# Side-chain changes in a nanobody against a *Halochromatium* protein

The target is a nucleotidyltransferase domain-containing protein from *Halochromatium* sp.

Target sequence: MQVQRQPPPNIAGRVQIHGEQINTQAILAEFADGLRARLGDRFAGLWLYGSQARGDAGPESDIDLILSLRGMERPGQEIDRILDLLAELNIKYQVLISVLPLEEGALETSQGAFWHNVRREGRAV

Starting nanobody, numbered sequentially: QVQLQESGGGLVQAGGSLRLSCAASGSTSSIGLMGWYRQAPGKQRELVAVIDRERALYADSVKGRFTISRDNAKNTVYLQMDSLRPEDTAVYYCNAYSRPLLNEHYWGQGTQVTVSS

Here is the predicted structure of the unmutated complex.
Amino acid sequence: MQVQRQPPPNIAGRVQIHGEQINTQAILAEFADGLRARLGDRFAGLWLYGSQARGDAGPESDIDLILSLRGMERPGQEIDRILDLLAELNIKYQVLISVLPLEEGALETSQGAFWHNVRREGRAV
Amino acid sequence: QVQLQESGGGLVQAGGSLRLSCAASGSTSSIGLMGWYRQAPGKQRELVAVIDRERALYADSVKGRFTISRDNAKNTVYLQMDSLRPEDTAVYYCNAYSRPLLNEHYWGQGTQVTVSS
């Protein structure tokens, strides 16, 4: 059964910061650095998927990420550990980051159309 | 699922104040972040304030004038808007970031704030 995503209301894109468009790659690099600092050896990687990875993102598109972890605990606990980082980046860069935590290796082995598309369209950060 | 309902919008004179509320219902124990976005016609949306369990952050455009607060027992977030300006005119949307299996953002329908000069 596919999980239904709620479409956002008619909320437009990202806000320019200091008159410049924000480079998504720079945002992802800062996020990855913050994750490494918090997670240490448990950080196994970061995988971009969705419209940003496909190259068809609009100004309002989420940044969809998979966080690979060594020794992952419950997903809610893992998200709680990084909520402050998420809030900081969302306000600083006017983006909307979503993170799906997975055990290392789970991305490669998970079944179904969603996971097939994530593996095909996504890229390592 | 999480449902969000905004209230408290309206028409106010420049220099005035409004307090917005956003009540969450449904699977509320999973909510990690709550926040307020706004969008004026013809402009890009702006995240104006966000709060986790302890810390509030603000966009520079509203710092010192707006205050976000959260009542976890009521699953409600508030936005106190003081010293309002015509450029604060927008639809204000509540947002919640849920920690369930799919890591989803949830949105309210929005509430109109109009600041007249």

All structures and binding outcomes described here are computed, and none comes from an experiment.

## L33→I

In the starting nanobody, the first parent, L33 of CDR1 lies against the target's helical residues L83 and A87. With isoleucine here, predicted affinity falls. I33 reaches only L83, and binder V50 also loses target A87, suggesting that a side chain branched near the backbone fits this helix less well.

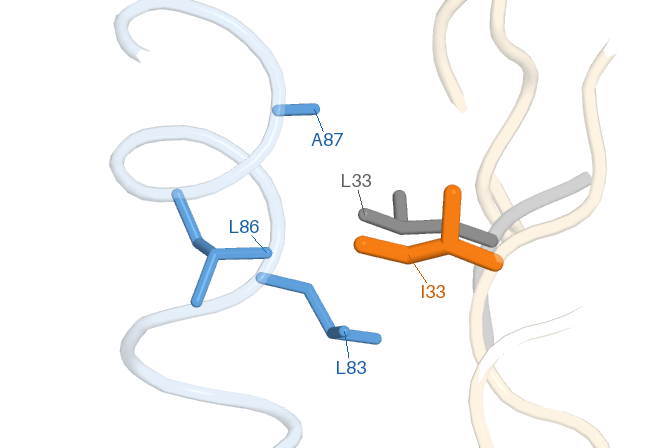
L33→I, with the old side chain gray, the new one orange, and target L83, L86 and A87 blue. Dashes in these pictures mark polar contacts in a single prediction; the discussion ignores those that don't recur across predictions.

## L57→I and Y97→Q

Binder L57 (CDR2) touches target A87, E88 and I91, while Y97 (CDR3) meets target L83, L86 and S98 and hydrogen-bonds to the V99 backbone. This design is predicted to bind much more weakly. I57 keeps the same partners, but Q97 makes only a hydrogen bond to the target's I97 backbone, so losing tyrosine is the likelier cause.

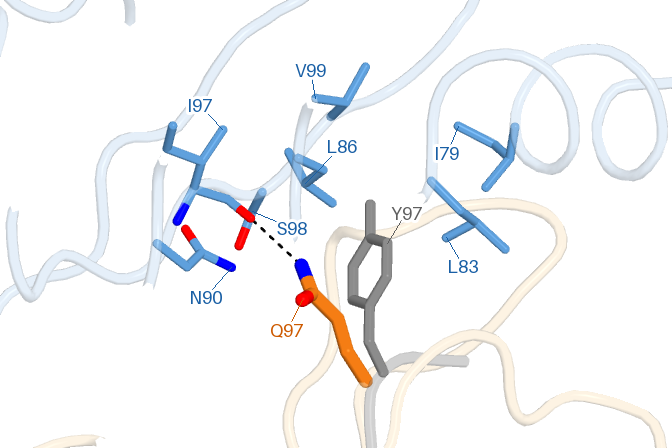
Y97→Q beside target L83, L86, I97, S98 and V99.

## E104→D

E104 in CDR3 only grazes target Q4 and R5. Shortening it to aspartate increases predicted affinity, and this design becomes the parent. D104 sits near target D62, a pairing of like charges that does not explain the gain. The benefit may be indirect, since binder P100 now rests against target I79 and P101.

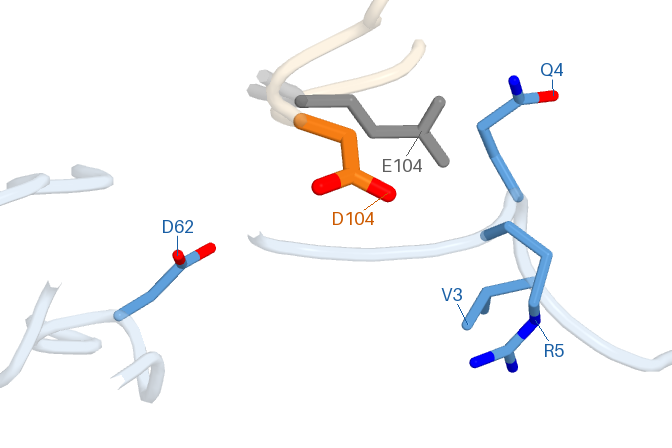
E104→D with target V3, Q4, R5 and D62.

## Y97→Q

Glutamine alone now replaces binder Y97, which in this parent contacts target L86, S98 and the V99 backbone. Predicted affinity falls steeply. Q97 again bonds to the target's I97 backbone, and binder P100 loses its new contacts. A flexible amide apparently cannot replace the ring's broad packing surface.

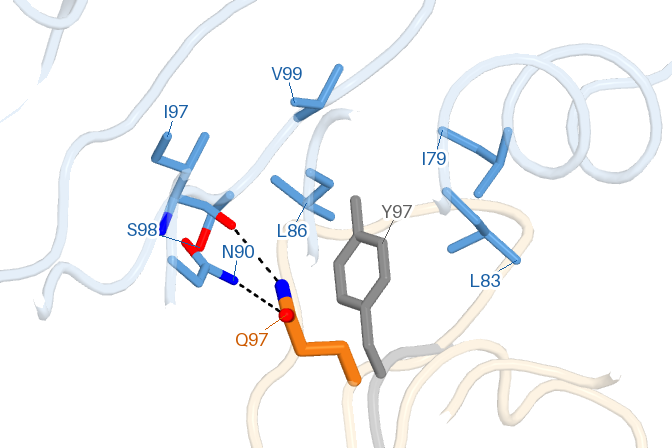
Y97→Q among target L86, I97, S98 and V99.

## L57→M and Y106→F

Binder L57 covers target A87, E88 and I91, whereas Y106 in CDR3 merely brushes target Q4. Changing both leaves predicted affinity about level, and the parent is kept. M57 retains all three partners and F106 has no stable contact, consistent with both positions tolerating similar side chains.

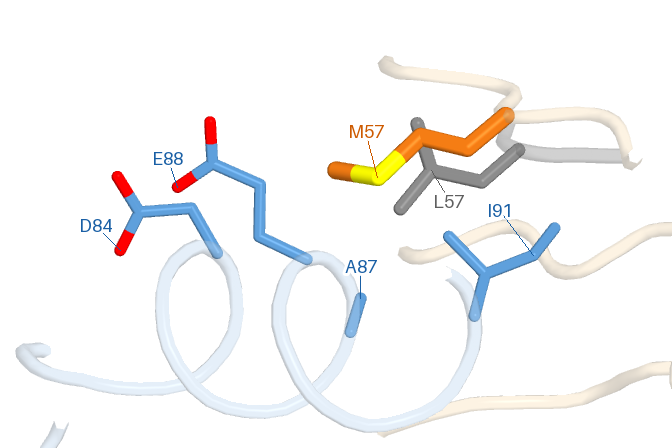
L57→M against target D84, A87, E88 and I91.

## Y97→E

Glutamate takes the place of binder Y97, next to target L86, S98 and the V99 backbone. The design is far inferior by the score. E97 only skims target L86, N90 and I97, and binder P100 parts from target P75, I79 and P101. A charge probably suits this partly hydrophobic site poorly.

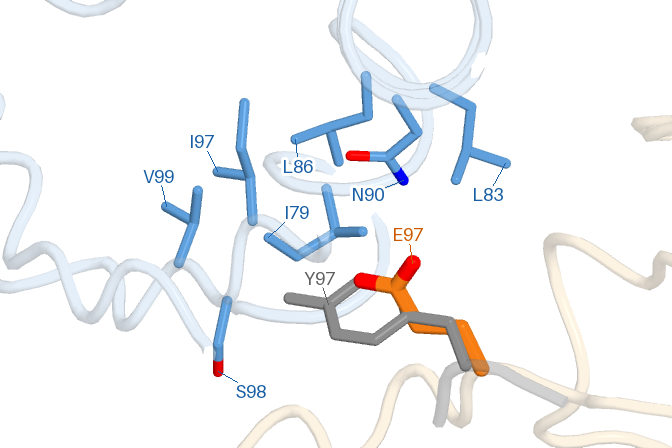
Y97→E with target L86, N90, I97, S98 and V99.

## Y97→N and Y106→V

This design changes two CDR3 tyrosines: Y97, which engages target L86, S98 and V99, and Y106, which scarcely reaches target Q4. Predicted affinity decreases. The nanobody shifts, and neither new residue holds a steady contact. Asparagine is probably too short to fill the site at 97, though the two effects are not separated.

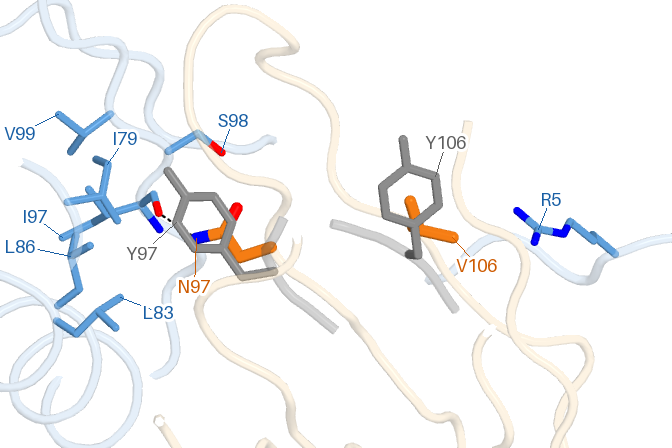
Y97→N and Y106→V with target R5, L86, S98 and V99.

## Y97→H

Histidine puts a different ring where binder Y97 meets target L86, S98 and the V99 backbone. Predicted affinity falls sharply. H97 makes only glancing contact with target N90, L96 and I97, and binder W107 loses target L96. Aromaticity alone seems insufficient without tyrosine's reach or hydroxyl.

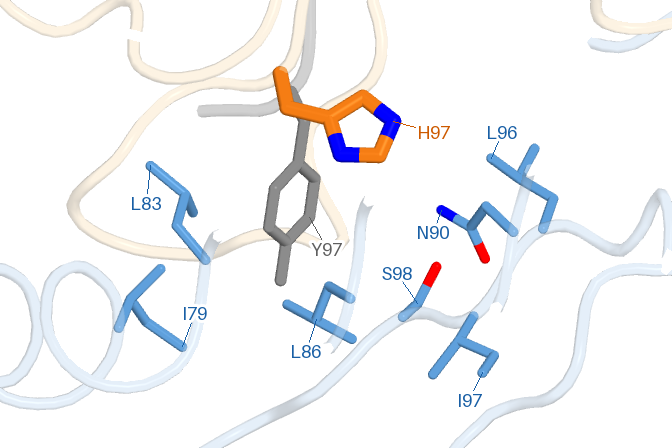
Y97→H near target L86, N90, L96, I97 and S98.

## D52→S and L57→H

In CDR2, D52 lightly touches target D84, and L57 lies on target A87, E88 and I91. With both changed, predicted affinity rises, making this design, which retains D104, the parent.

The pose adjusts so that S52 and H57 both hydrogen-bond to D84. H57 also sits against D84, A87 and E88, while binder V50 picks up I91. Removing a negative charge and offering donors to the carboxylate plausibly helps, but neither change can be credited alone.

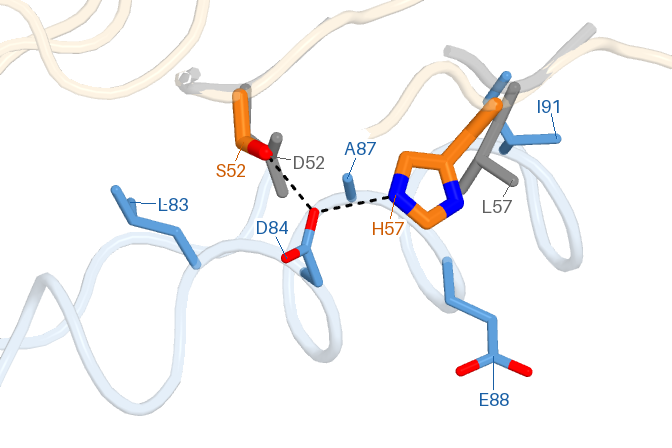
D52→S and L57→H with target D84, A87, E88 and I91.

## Y97→Q with S52 and H57 present

In the new parent, binder Y97 touches target L83 and S98 and still bonds to the V99 backbone. The glutamine design is predicted to bind more weakly. Q97 bonds to the target's I97 backbone in a shifted pose. Binder L102 gains target I79 and L83, apparently too little to offset the missing ring.

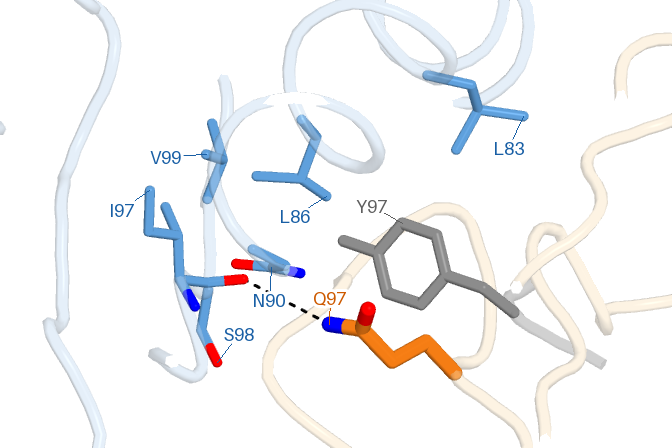
Y97→Q alongside target L83, I97, S98 and V99.

## N103→V

N103 in CDR3 makes marginal contact with target S98, V99 and L100. Valine leaves predicted affinity essentially unchanged and is not carried forward. V103 nestles against target V3, S98 and L100, but the nanobody moves, and its Y97 trades packing with target L83 and S98 for hydrogen bonds to N90 and the I97 backbone. Gains and losses may cancel.

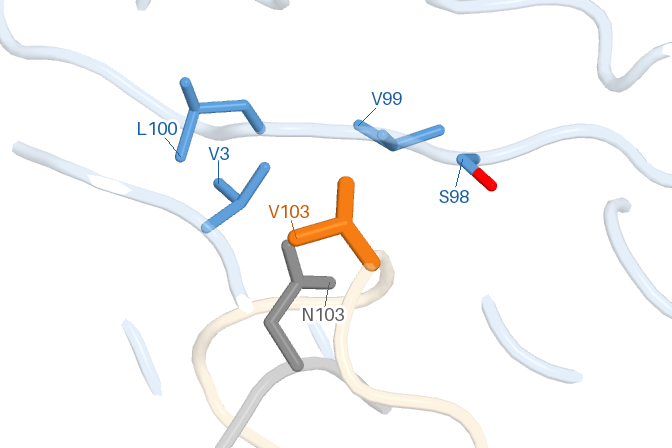
N103→V with target V3, S98, V99 and L100.

## G32→S

G32 in CDR1 hardly reaches target L83. The serine design is inferior by the score. S32 does contact L83, and binder R53 gains a salt bridge to target D80. However, binder E54 approaches the like-charged target D84 and binder V50 loses target I91, costs that may outweigh those additions.

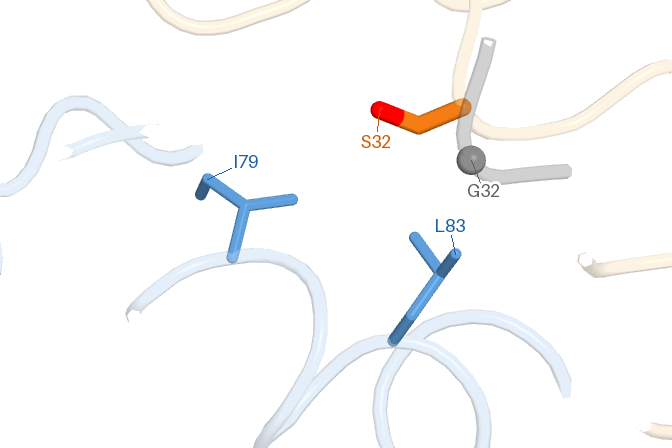
G32→S beside target I79 and L83.

## L33→I with S52 and H57 present

Binder L33 still rests on target L83 and A87 in this parent. On changing it to isoleucine, predicted affinity decreases. I33 keeps both partners, but the pose shifts, and binder Y37, H57 and Y97 lose packing with target L96, D84 and L83, respectively. The altered branching seems to unsettle neighbouring contacts.

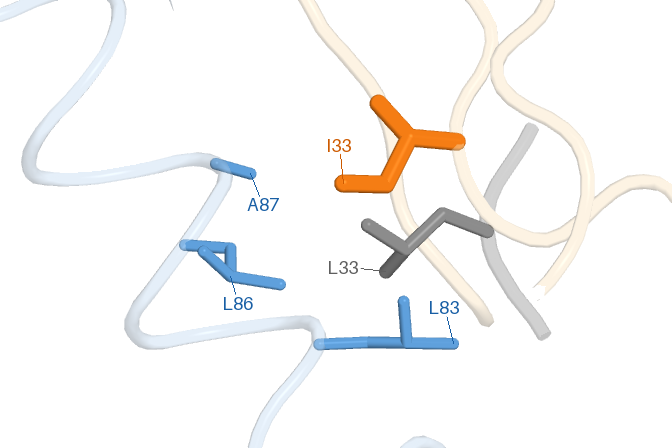
L33→I against target L83, L86 and A87.

## L33→I and D104→L

Isoleucine again replaces binder L33, beside target L83 and A87, while leucine replaces binder D104, near target D62. Predicted affinity falls far below the parent's. I33 keeps its partners, L104 finds no lasting contact, and in the shifted pose binder Y97 loses target L83 and S98. The drop exceeds that for L33→I alone, suggesting that aspartate helps position CDR3 despite the nearby charge.

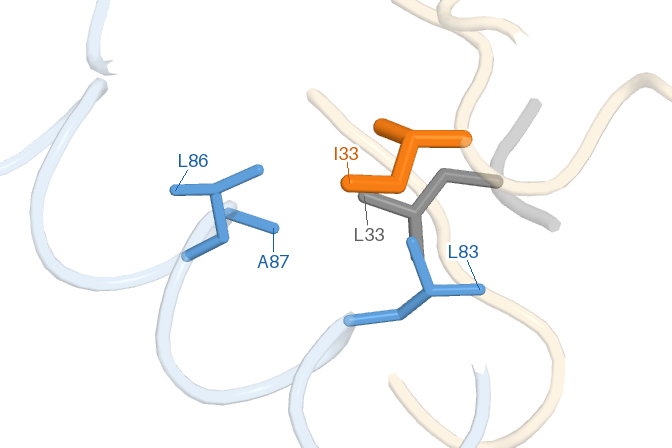
L33→I with target L83, L86 and A87.

## R55→P and P100→E

R55 in CDR2 leans on target D84, and P100 in CDR3 on target P75, I79 and P101. The design is about equal by the score, so the parent stays. P55 only grazes D84, and E100 has no consistent partner. As the pose shifts, binder S52 exchanges its D84 bond for contact with target L83, and binder H57 gains target I91. The contacts do not clearly explain why the losses are tolerated.

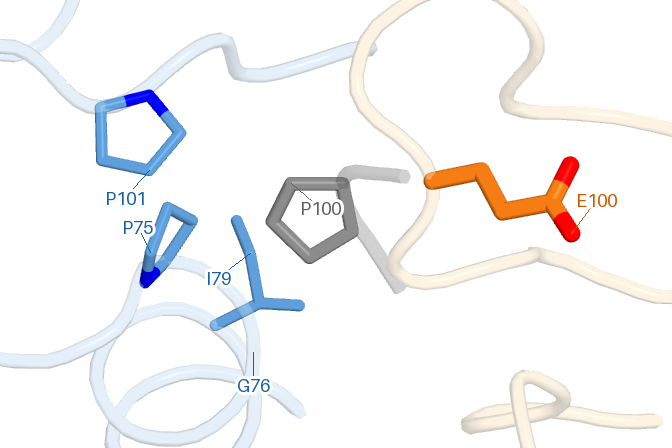
P100→E near target P75, G76, I79 and P101.

## D52→S, L57→H and E104→D together

The best design carries these three changes and is predicted to bind more tightly than the starting nanobody. Confidence in its modelled interface is moderate.

Final sequence: QVQLQESGGGLVQAGGSLRLSCAASGSTSSIGLMGWYRQAPGKQRELVAVISRERAHYADSVKGRFTISRDNAKNTVYLQMDSLRPEDTAVYYCNAYSRPLLNDHYWGQGTQVTVSS

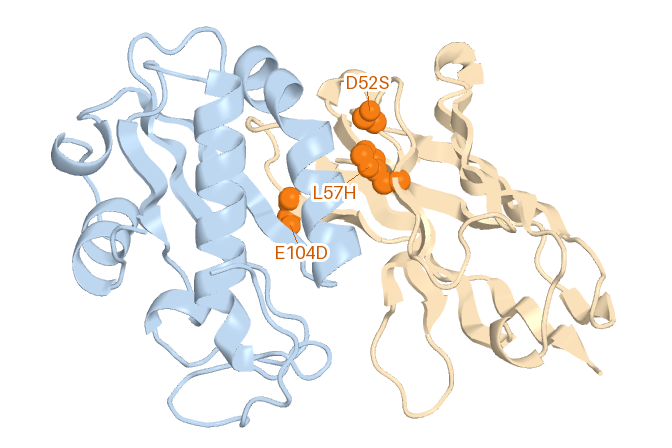
The final complex, with the target pale blue, the binder pale orange, and D52→S, L57→H and E104→D as orange spheres.

The predictions favor a binder that covers both the target's helical face from P75 to I91 and its strand beginning at L96. On the helical face, they favor leucine at binder position 33, hydrophobic support from L47 and V50, and the donor pair S52 and H57 facing target D84. Binder R99 adds a salt bridge to target D80, while binder Y37, H105 and W107 surround target L96, although these four positions, like 47 and 50, are never varied.

In CDR3, the predictions favor tyrosine at 97, which spans helix and strand, and aspartate at 104. Positions 55, 100, 103 and 106 appear more permissive. The changes to avoid are smaller polar or charged residues at 97, isoleucine at 33, serine at 32 and probably leucine at 104.